Reading a minibinder's interface with a Burkholderia DUF1488 family protein

The binder covers a mixed surface on its target, a DUF1488 family protein from Burkholderia: an arginine-rich helix, a second helix with an exposed phenylalanine, and neighbouring strands and loops. All structures and outcomes here are computed predictions, not measurements.

Target sequence: MTKTSWEPAMSQGIEFVRKWDTTGDAVRFRVRVDGQDHDGRISHTALIFVSGQNPQTIDYGKAFSENLQKILEIVDWVIRRGAINPDGFWISERDVRRRP

Starting binder, 94 residues: NIKDLLTKKLYEKYVKYAKEAILKELKNANGKETITIRPAKGGNLIVIIEDEDGEEEEDEYTVEDLILIIMAKAPKPSKEAQKVVKEVKKKLQQ

A model of the two together, with the target as the first chain:
């Protein structure tokens, strides 16, 4: 059911490491899976869909932080599929819509 | 049906901007995908994304979903895209 709610999630062996400031059309962040760091991005569009916020007023950094657990579950799913671009993982709105 | 709510010209512009926004979401994949959008029963839209090998992925989107995708572009959608979205929203309100 629950472990620690706001600290790095360990439920599937994935934990949040850090985030960079929002620039462009994505938030860049790092996760750790089985002791290995993975860098990637979540698109601003994906953040709108995961948060349900208005594109005209959304605070992307806040949306990321408030939805971190859900985002980590999606990243874990993407990494397990092996669909990693050479530049790291990329989370699109389709990943948000498709992930069970 | 979305075709019953929009003029042909408005529908074509809306689909154009939706395709452009969806394609931008795929840029990390390699940018060679083909995007087709067609009406679904009940006023939704079917989006089909075909990769260069001919493999297809199909999803159903509401009109509002595609509006959100169009409006999410950084730094901003174009003024024409914003106007198109306003007109589509007005038609959705009836």
């Amino acid at each position: 059911m629950t472990k620690t709610s706001w600290e790095p999630a360990m439920s599937q062996g994935i934990e949040f490491v850090r985030k960079w400031d929002t620039t462009g059309d994505a938030v860049r962040f790092r996760v750790r899976v089985d002791g290995q760091d993975h860098d990637g991005r979540i698109s601003h569009t994906a953040l709108i869909f995961v948060s349900g916020q208005n594109p005209q007023t959304i605070d992307y950094g806040k949306a990321f932080s408030e939805n971190l657990q859900k985002i980590l579950e999606i990243v874990d799913w993407v990494i397990r599929r092996g669909a990693i671009n050479p530049d790291g993982f990329w989370i699109s709105e389709r990943d948000v819509r498709r992930r069970p | 049906n979305i075709k019953d709510l929009l003029t042909k010209k408005l529908y074509e512009k809306y689909v154009k901007y939706a395709k452009e926004a969806i394609l931008k979401e795929l840029k990390n994949a390699n940018g060679k995908e083909t995007i087709t959008i067609r009406p679904a029963k009940g006023g939704n839209l079917i989006v089909i994304i075909e990769d260069e090998d001919g493999e297809e992925e199909e999803d159903e989107y509401t009109v509002e979903d595609l509006i959100l995708i169009i409006m999410a572009k950084a730094p901003k959608p174009s003024k024409e895209a914003q106007k198109v979205v306003k007109e589509v929203k007005k038609k959705l309100q009836q």

Each trial edits the best binder so far, called the parent sequence. Edits are always in the binder, and target residues are marked as such.

Trial 1 is E57Y+L68Y. Strand residue E57 forms salt bridges with target R94 and R98, and helix residue L68 rests against target F49 and P55. Where is the variant predicted to rank against the parent sequence?

Result: Below it. The binder docks differently, with Y68 over by target R41 and W90. Y57 still meets the arginines but cannot offset their charge, a possible cost.

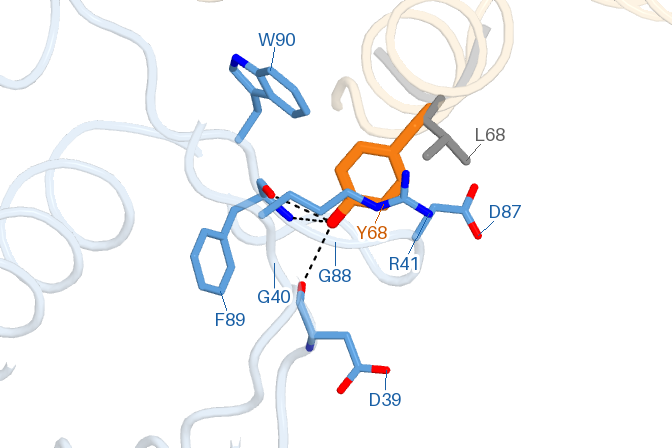
L68Y near target R41, F89 and W90, the old binder overlaid on the new pose, with the old side chain gray, the new orange and target residues blue. These views use one predicted model apiece and draw its polar contacts as dashes; the text follows the consensus of the predictions, so the two can differ.

Trial 2 is E25D+D65E. In the first helix, E25 hydrogen-bonds to target S43, T45 and W90; in the second, D65 touches target F49 and pairs with R97. Is this a stronger or weaker predicted binder?

Result: Far stronger, and both edits carry forward. Binder D25 adds contact with target S92 and a hydrogen bond to the E93 backbone, while E65 keeps its partners. The shorter acid may fit more snugly, though either edit could be responsible.

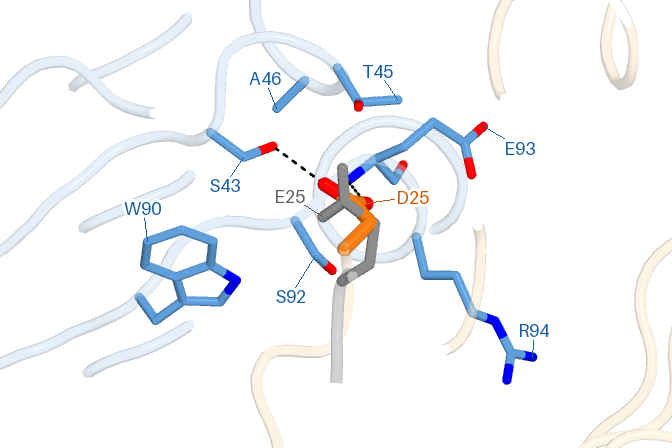
E25D among target S43, T45, W90, S92 and E93.

Trial 3 is L26Q+D59E+E65G. Loop residue L26 leans on target R94, strand residue D59 pairs with target R94 and R98, and E65 with target R97. Which way does predicted binding move?

Result: Sharply downward, with no reliable placement. Glycine removes a salt bridge and tends to loosen helices, making it a plausible suspect.

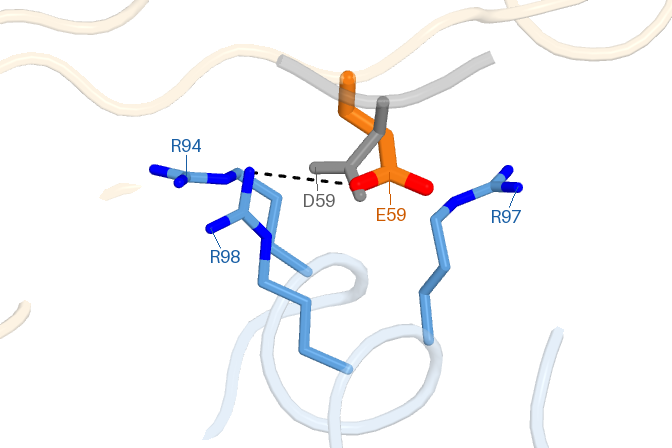
D59E beside target R94, R97 and R98.

Trial 4 is D25H+E57G. Binder D25 hydrogen-bonds around target S43, and E57 pairs with target R94 and R98. How should the prediction rank this variant?

Result: Far below the parent sequence, with no dependable pose. Histidine may crowd a tight polar site, and glycine offers the arginines no charge.

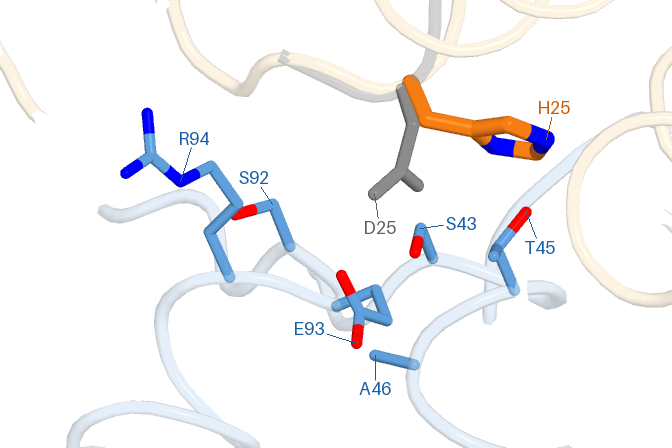
D25H near target S43, T45 and S92, the variant overlaid on the earlier pose.

Trial 5 is E57A+A72L. E57 holds the two target arginines, and helix residue A72 sits against target T45. Should we expect stronger or weaker binding?

Result: Much weaker, and the model cannot place the binder with confidence. Lost salt bridges, excess bulk at 72, or both could explain it.

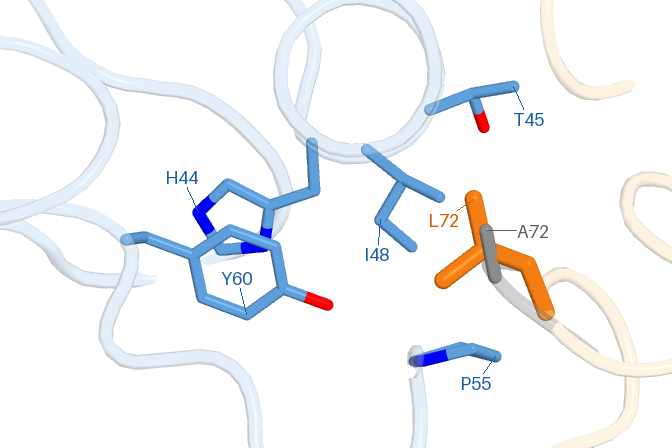
A72L near target T45, I48 and P55.

Trial 6 is E57K+L68I, changing the acid at target R94 and R98 and the leucine at target F49 and P55. Where does computed binding go?

Result: Downward. I68 keeps both partners, whereas K57 loses the salt bridges. A positive charge among arginines is the likelier problem.

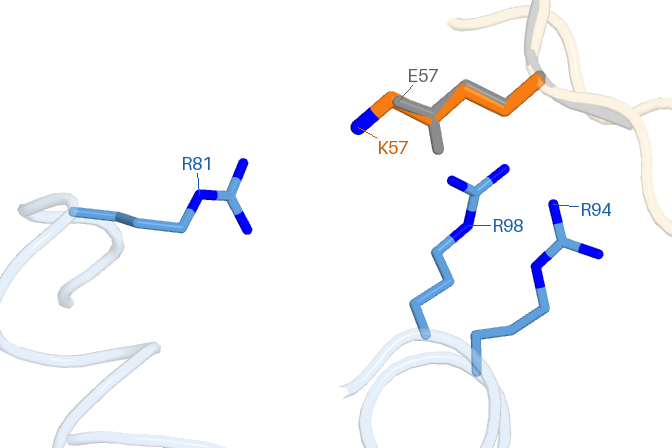
E57K beside target R94 and R98.

Trial 7 is E60D+L68F. Strand residue E60 makes a backbone hydrogen bond with target R97, and L68 covers target F49 and P55. Where does the variant stand in predicted binding?

Result: About level, so the parent sequence stays. D60 keeps the bond, and F68 keeps its patch while also reaching target N54. Both positions seem to tolerate similar chemistry.

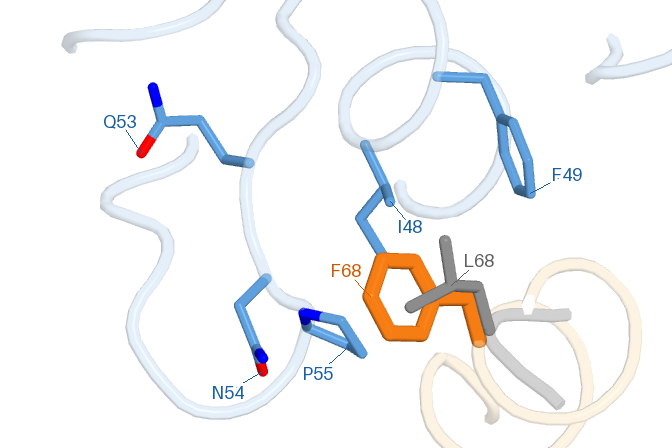
L68F beside target F49, N54 and P55.

Trial 8 is E57N+E60R+I69M. E57 and E60 engage the target's arginine helix, and helix residue I69 touches target T45 and F49. Is the modelled binder stronger or weaker?

Result: Far weaker. It moves to another site, with M69 against target F16, V17 and R18. Losing two acids and adding an arginine may spoil the original charge match.

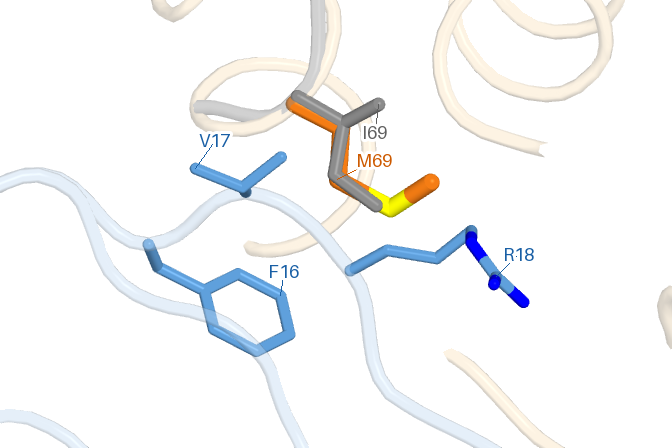
I69M by target F16, V17 and R18, the old binder overlaid on the new pose.

Trial 9 is L26F+I49M+E58L. L26 and strand residue I49 lie against target R94, while E58 only grazes target R98. Which direction does predicted binding take?

Result: Steeply downward. F26 and M49 merely brush target R94, and binder D25 loses its contacts with target T45, S92 and E93. The new side chains may unseat that neighbourhood.

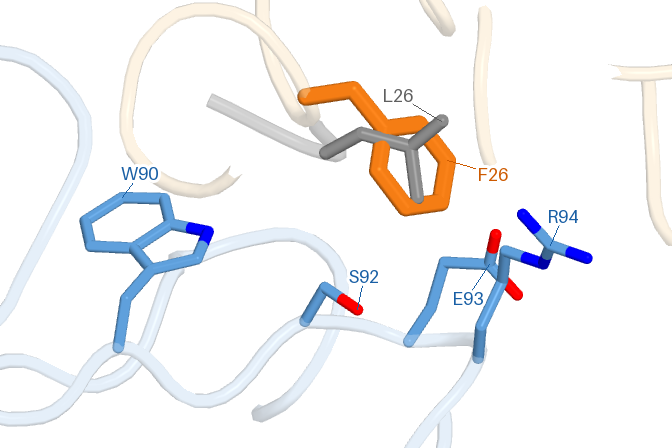
L26F near target W90, S92 and R94.

Trial 10 is E57Y+Y61M. E57 pairs with target R94 and R98; strand residue Y61 lies against target E93 and R97 and hydrogen-bonds to both. How is this variant expected to rank?

Result: Far below the parent sequence, without a trustworthy pose. Methionine lacks tyrosine's ring and hydroxyl, which probably compounds the loss of the acid.

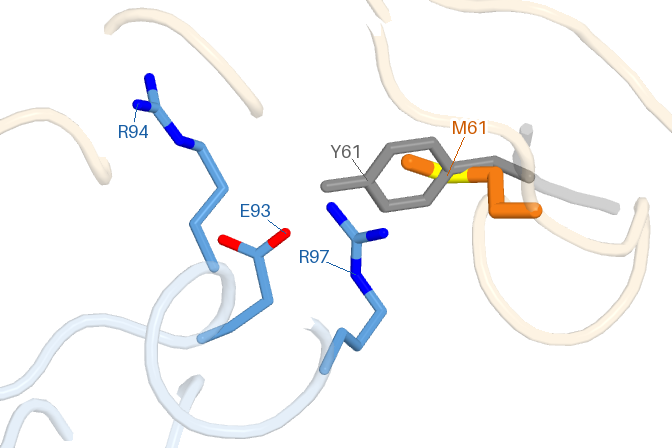
Y61M beside target E93, R94 and R97.

Trial 11 is K24D+E57P+E60R. Binder K24 grazes target D25, while E57 and E60 meet the target's arginines. Does the model suggest a stronger or weaker binder?

Result: Much weaker, with uncertain docking. Proline can disrupt a strand, and both other edits may bring like charges together.

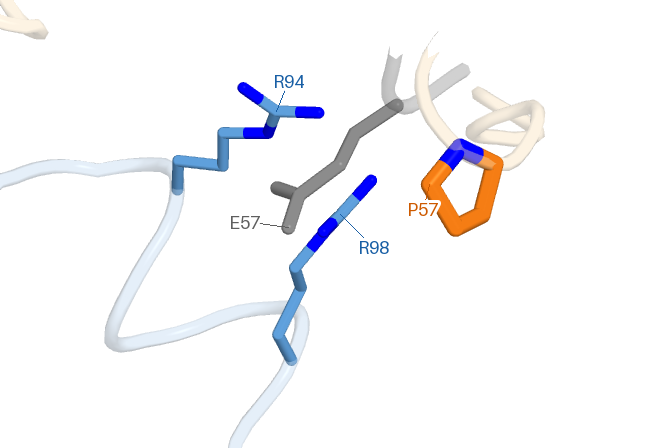
E57P beside target R94 and R98.

Trial 12 is A29S+E57D. Loop residue A29 has no lasting target contact, and E57 pairs with target R94 and R98. Which way does computed binding shift?

Result: Downward. D57 keeps both salt bridges but no longer nestles against target R98, and L26 leaves target R94. Looser packing may be the cost.

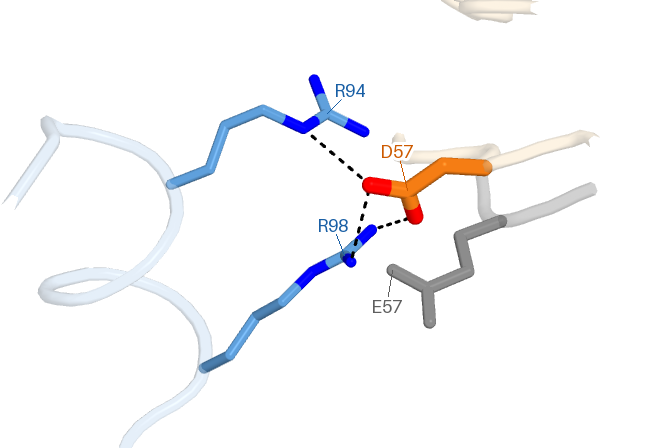
E57D beside target R94 and R98.

Trial 13 is E57D+D59S. Both old acids pair with target R94 and R98. Where should this variant rank in the prediction?

Result: Above the parent sequence, and both edits carry forward. S59 gives up its salt bridges, but D57 keeps its own, and binder V47, D57 and Y61 gain hydrogen bonds to target R94. Perhaps that arginine settles better with less crowding. Set beside trial 12, this shows that E57D must be judged with its companions.

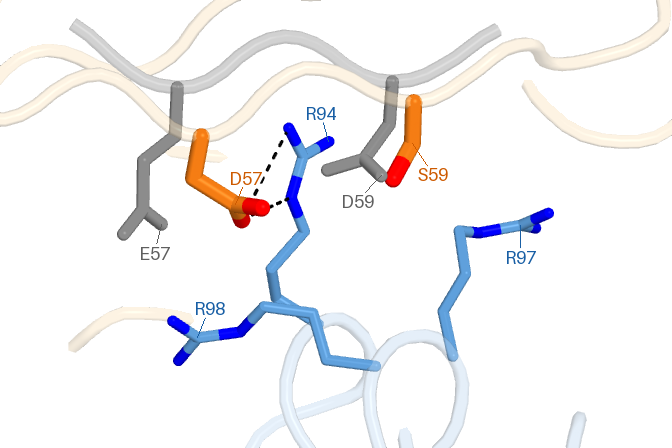
E57D+D59S facing target R94, R97 and R98.

Trial 14 is K27N+V47A. Loop residue K27 rests on target W90, near the like-charged R41, and strand residue V47 makes a backbone hydrogen bond with target R94. Is predicted binding stronger or weaker?

Result: Weaker. Neither replacement stays in touch with the target, and Y61 loses its bond to target R97. These losses seem to outweigh any relief from repulsion.

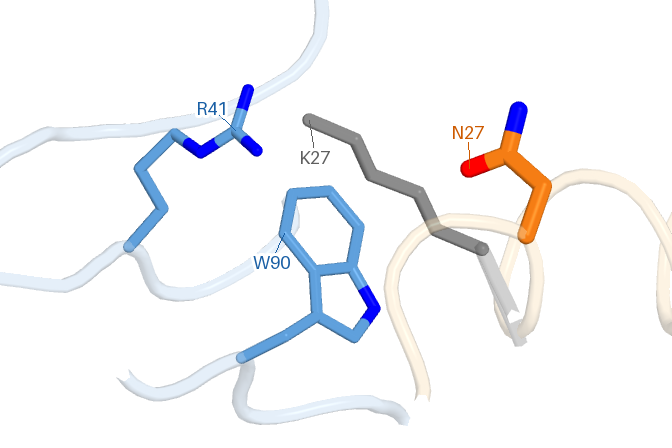
K27N near target R41 and W90.

Trial 15 is L26V+I48A. L26 now only skims target W90, S92 and R94, and strand residue I48 skims target R94. Where does modelled binding head?

Result: Essentially nowhere, so the parent sequence stays. V26 remains marginal and A48 loses touch, suggesting that these light contacts contribute little.

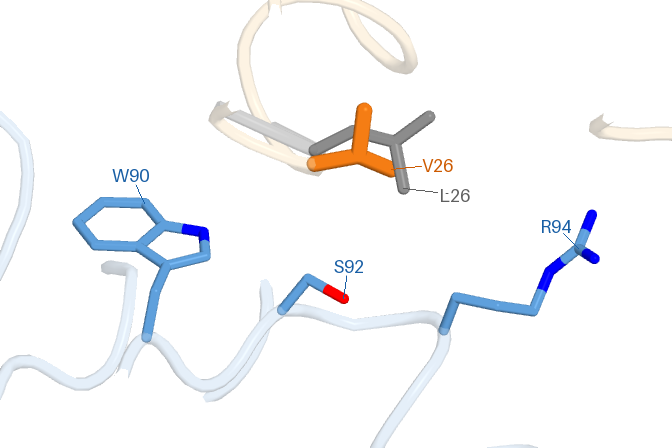
L26V near target W90, S92 and R94.

Trial 16 is V47W+Y61N+A74Q. V47 bonds to target R94, Y61 to target E93, R94 and R97, and loop residue A74 touches target D25. What rank should we predict?

Result: Far below the parent sequence, with no convincing placement. Asparagine probably cannot replace tyrosine's reach and flat surface, though the two larger replacements may also interfere.

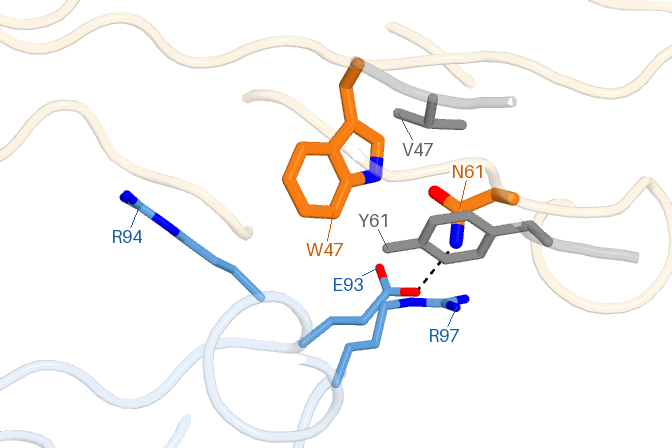
Y61N+V47W beside target E93, R94 and R97.

Trial 17 is E58I+E65A. E58 brushes target R94, while E65 touches target F49 and pairs with R97. Is the computed binder stronger or weaker?

Result: Far weaker. A65 still touches target F49, but the salt bridge goes, as do three hydrogen bonds to target R94. An acid at 65 looks valuable, although position 58 also changes here.

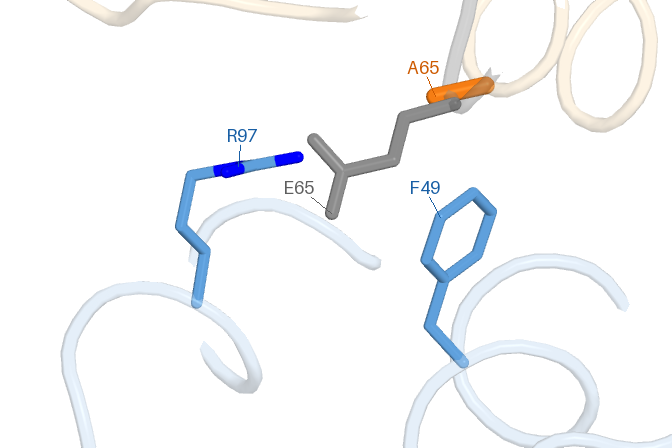
E65A beside target F49 and R97.

Trial 18 is N28G+S59E+P77D. Loop residues N28 and P77 make no persistent target contact, and S59 grazes target R94 and R97. Which way does predicted binding go?

Result: Upward, and all three edits carry forward. E59 lies along target R94, R97 and R98, and binder D25 gains a hydrogen bond to target T45. A long acid plausibly suits the arginines, but G28 and D77 could help indirectly. Glutamate at 59 thus need not have caused trial 3's drop.

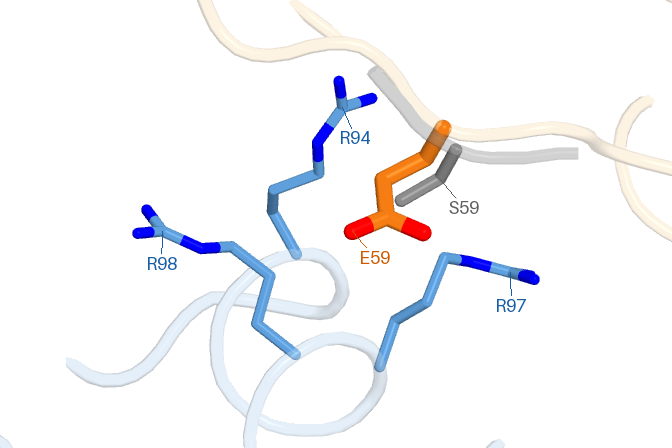
S59E beside target R94, R97 and R98.

Trial 19 is D25E+E60R. Binder D25 hydrogen-bonds to target S43, T45, W90 and E93, and E60 bonds through the backbone to target R97. How does the variant rank in the prediction?

Result: Far below the parent sequence. E25 keeps its bonds but approaches the negative charge of target E93, R60 adds positive charge near the arginine helix, and V47 and D57 lose backbone bonds to target R94. Either charge mismatch could contribute.

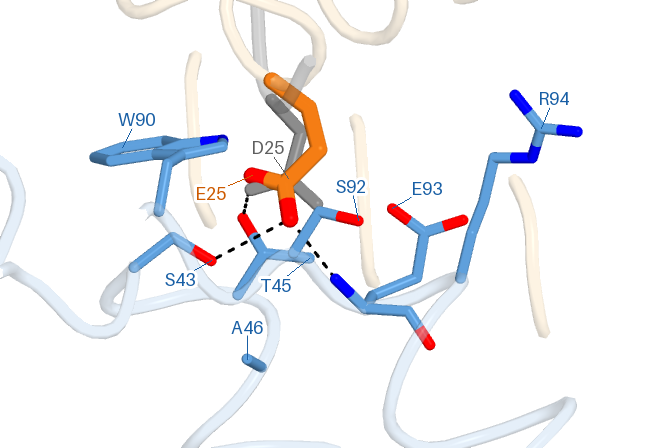
D25E among target S43, T45, W90, S92 and E93.

The best design overall comes from trial 18 and differs from the start by E25D+N28G+E57D+D59E+D65E+P77D. Its interface is modelled with confidence, and it is predicted to bind far better than the starting binder.

Final binder: NIKDLLTKKLYEKYVKYAKEAILKDLKGANGKETITIRPAKGGNLIVIIEDEDGEEDEEEYTVEELILIIMAKAPKDSKEAQKVVKEVKKKLQQ

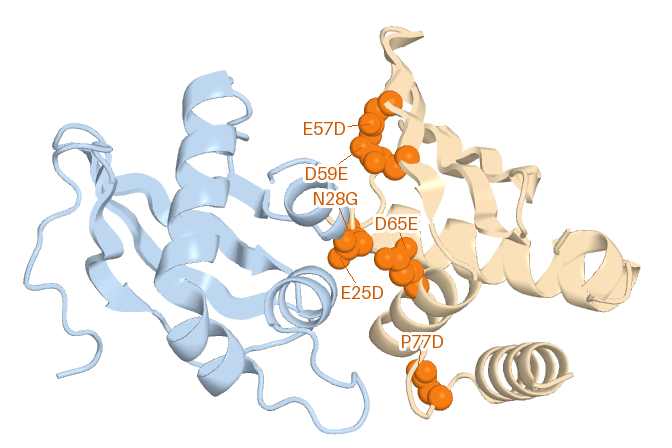
The final complex, target pale blue and binder pale orange, with side chains that differ from the start as orange spheres.

What does this target want? The predictions favor acids at binder 57 and 65 facing target R94, R97 and R98, with tyrosine at 61 bonding to target E93, R94 and R97. Position 59 is more flexible, with glutamate in the best design. They favor aspartate at binder 25 beside target S43, T45 and S92, and nonpolar side chains over target T45, F49 and P55: leucine or phenylalanine at 68, isoleucine at 69 and alanine at 72. They disfavor removing the acid at 57 or 65, replacing Y61, and putting arginine at 60. Every trial combines edits, so these preferences remain inferences.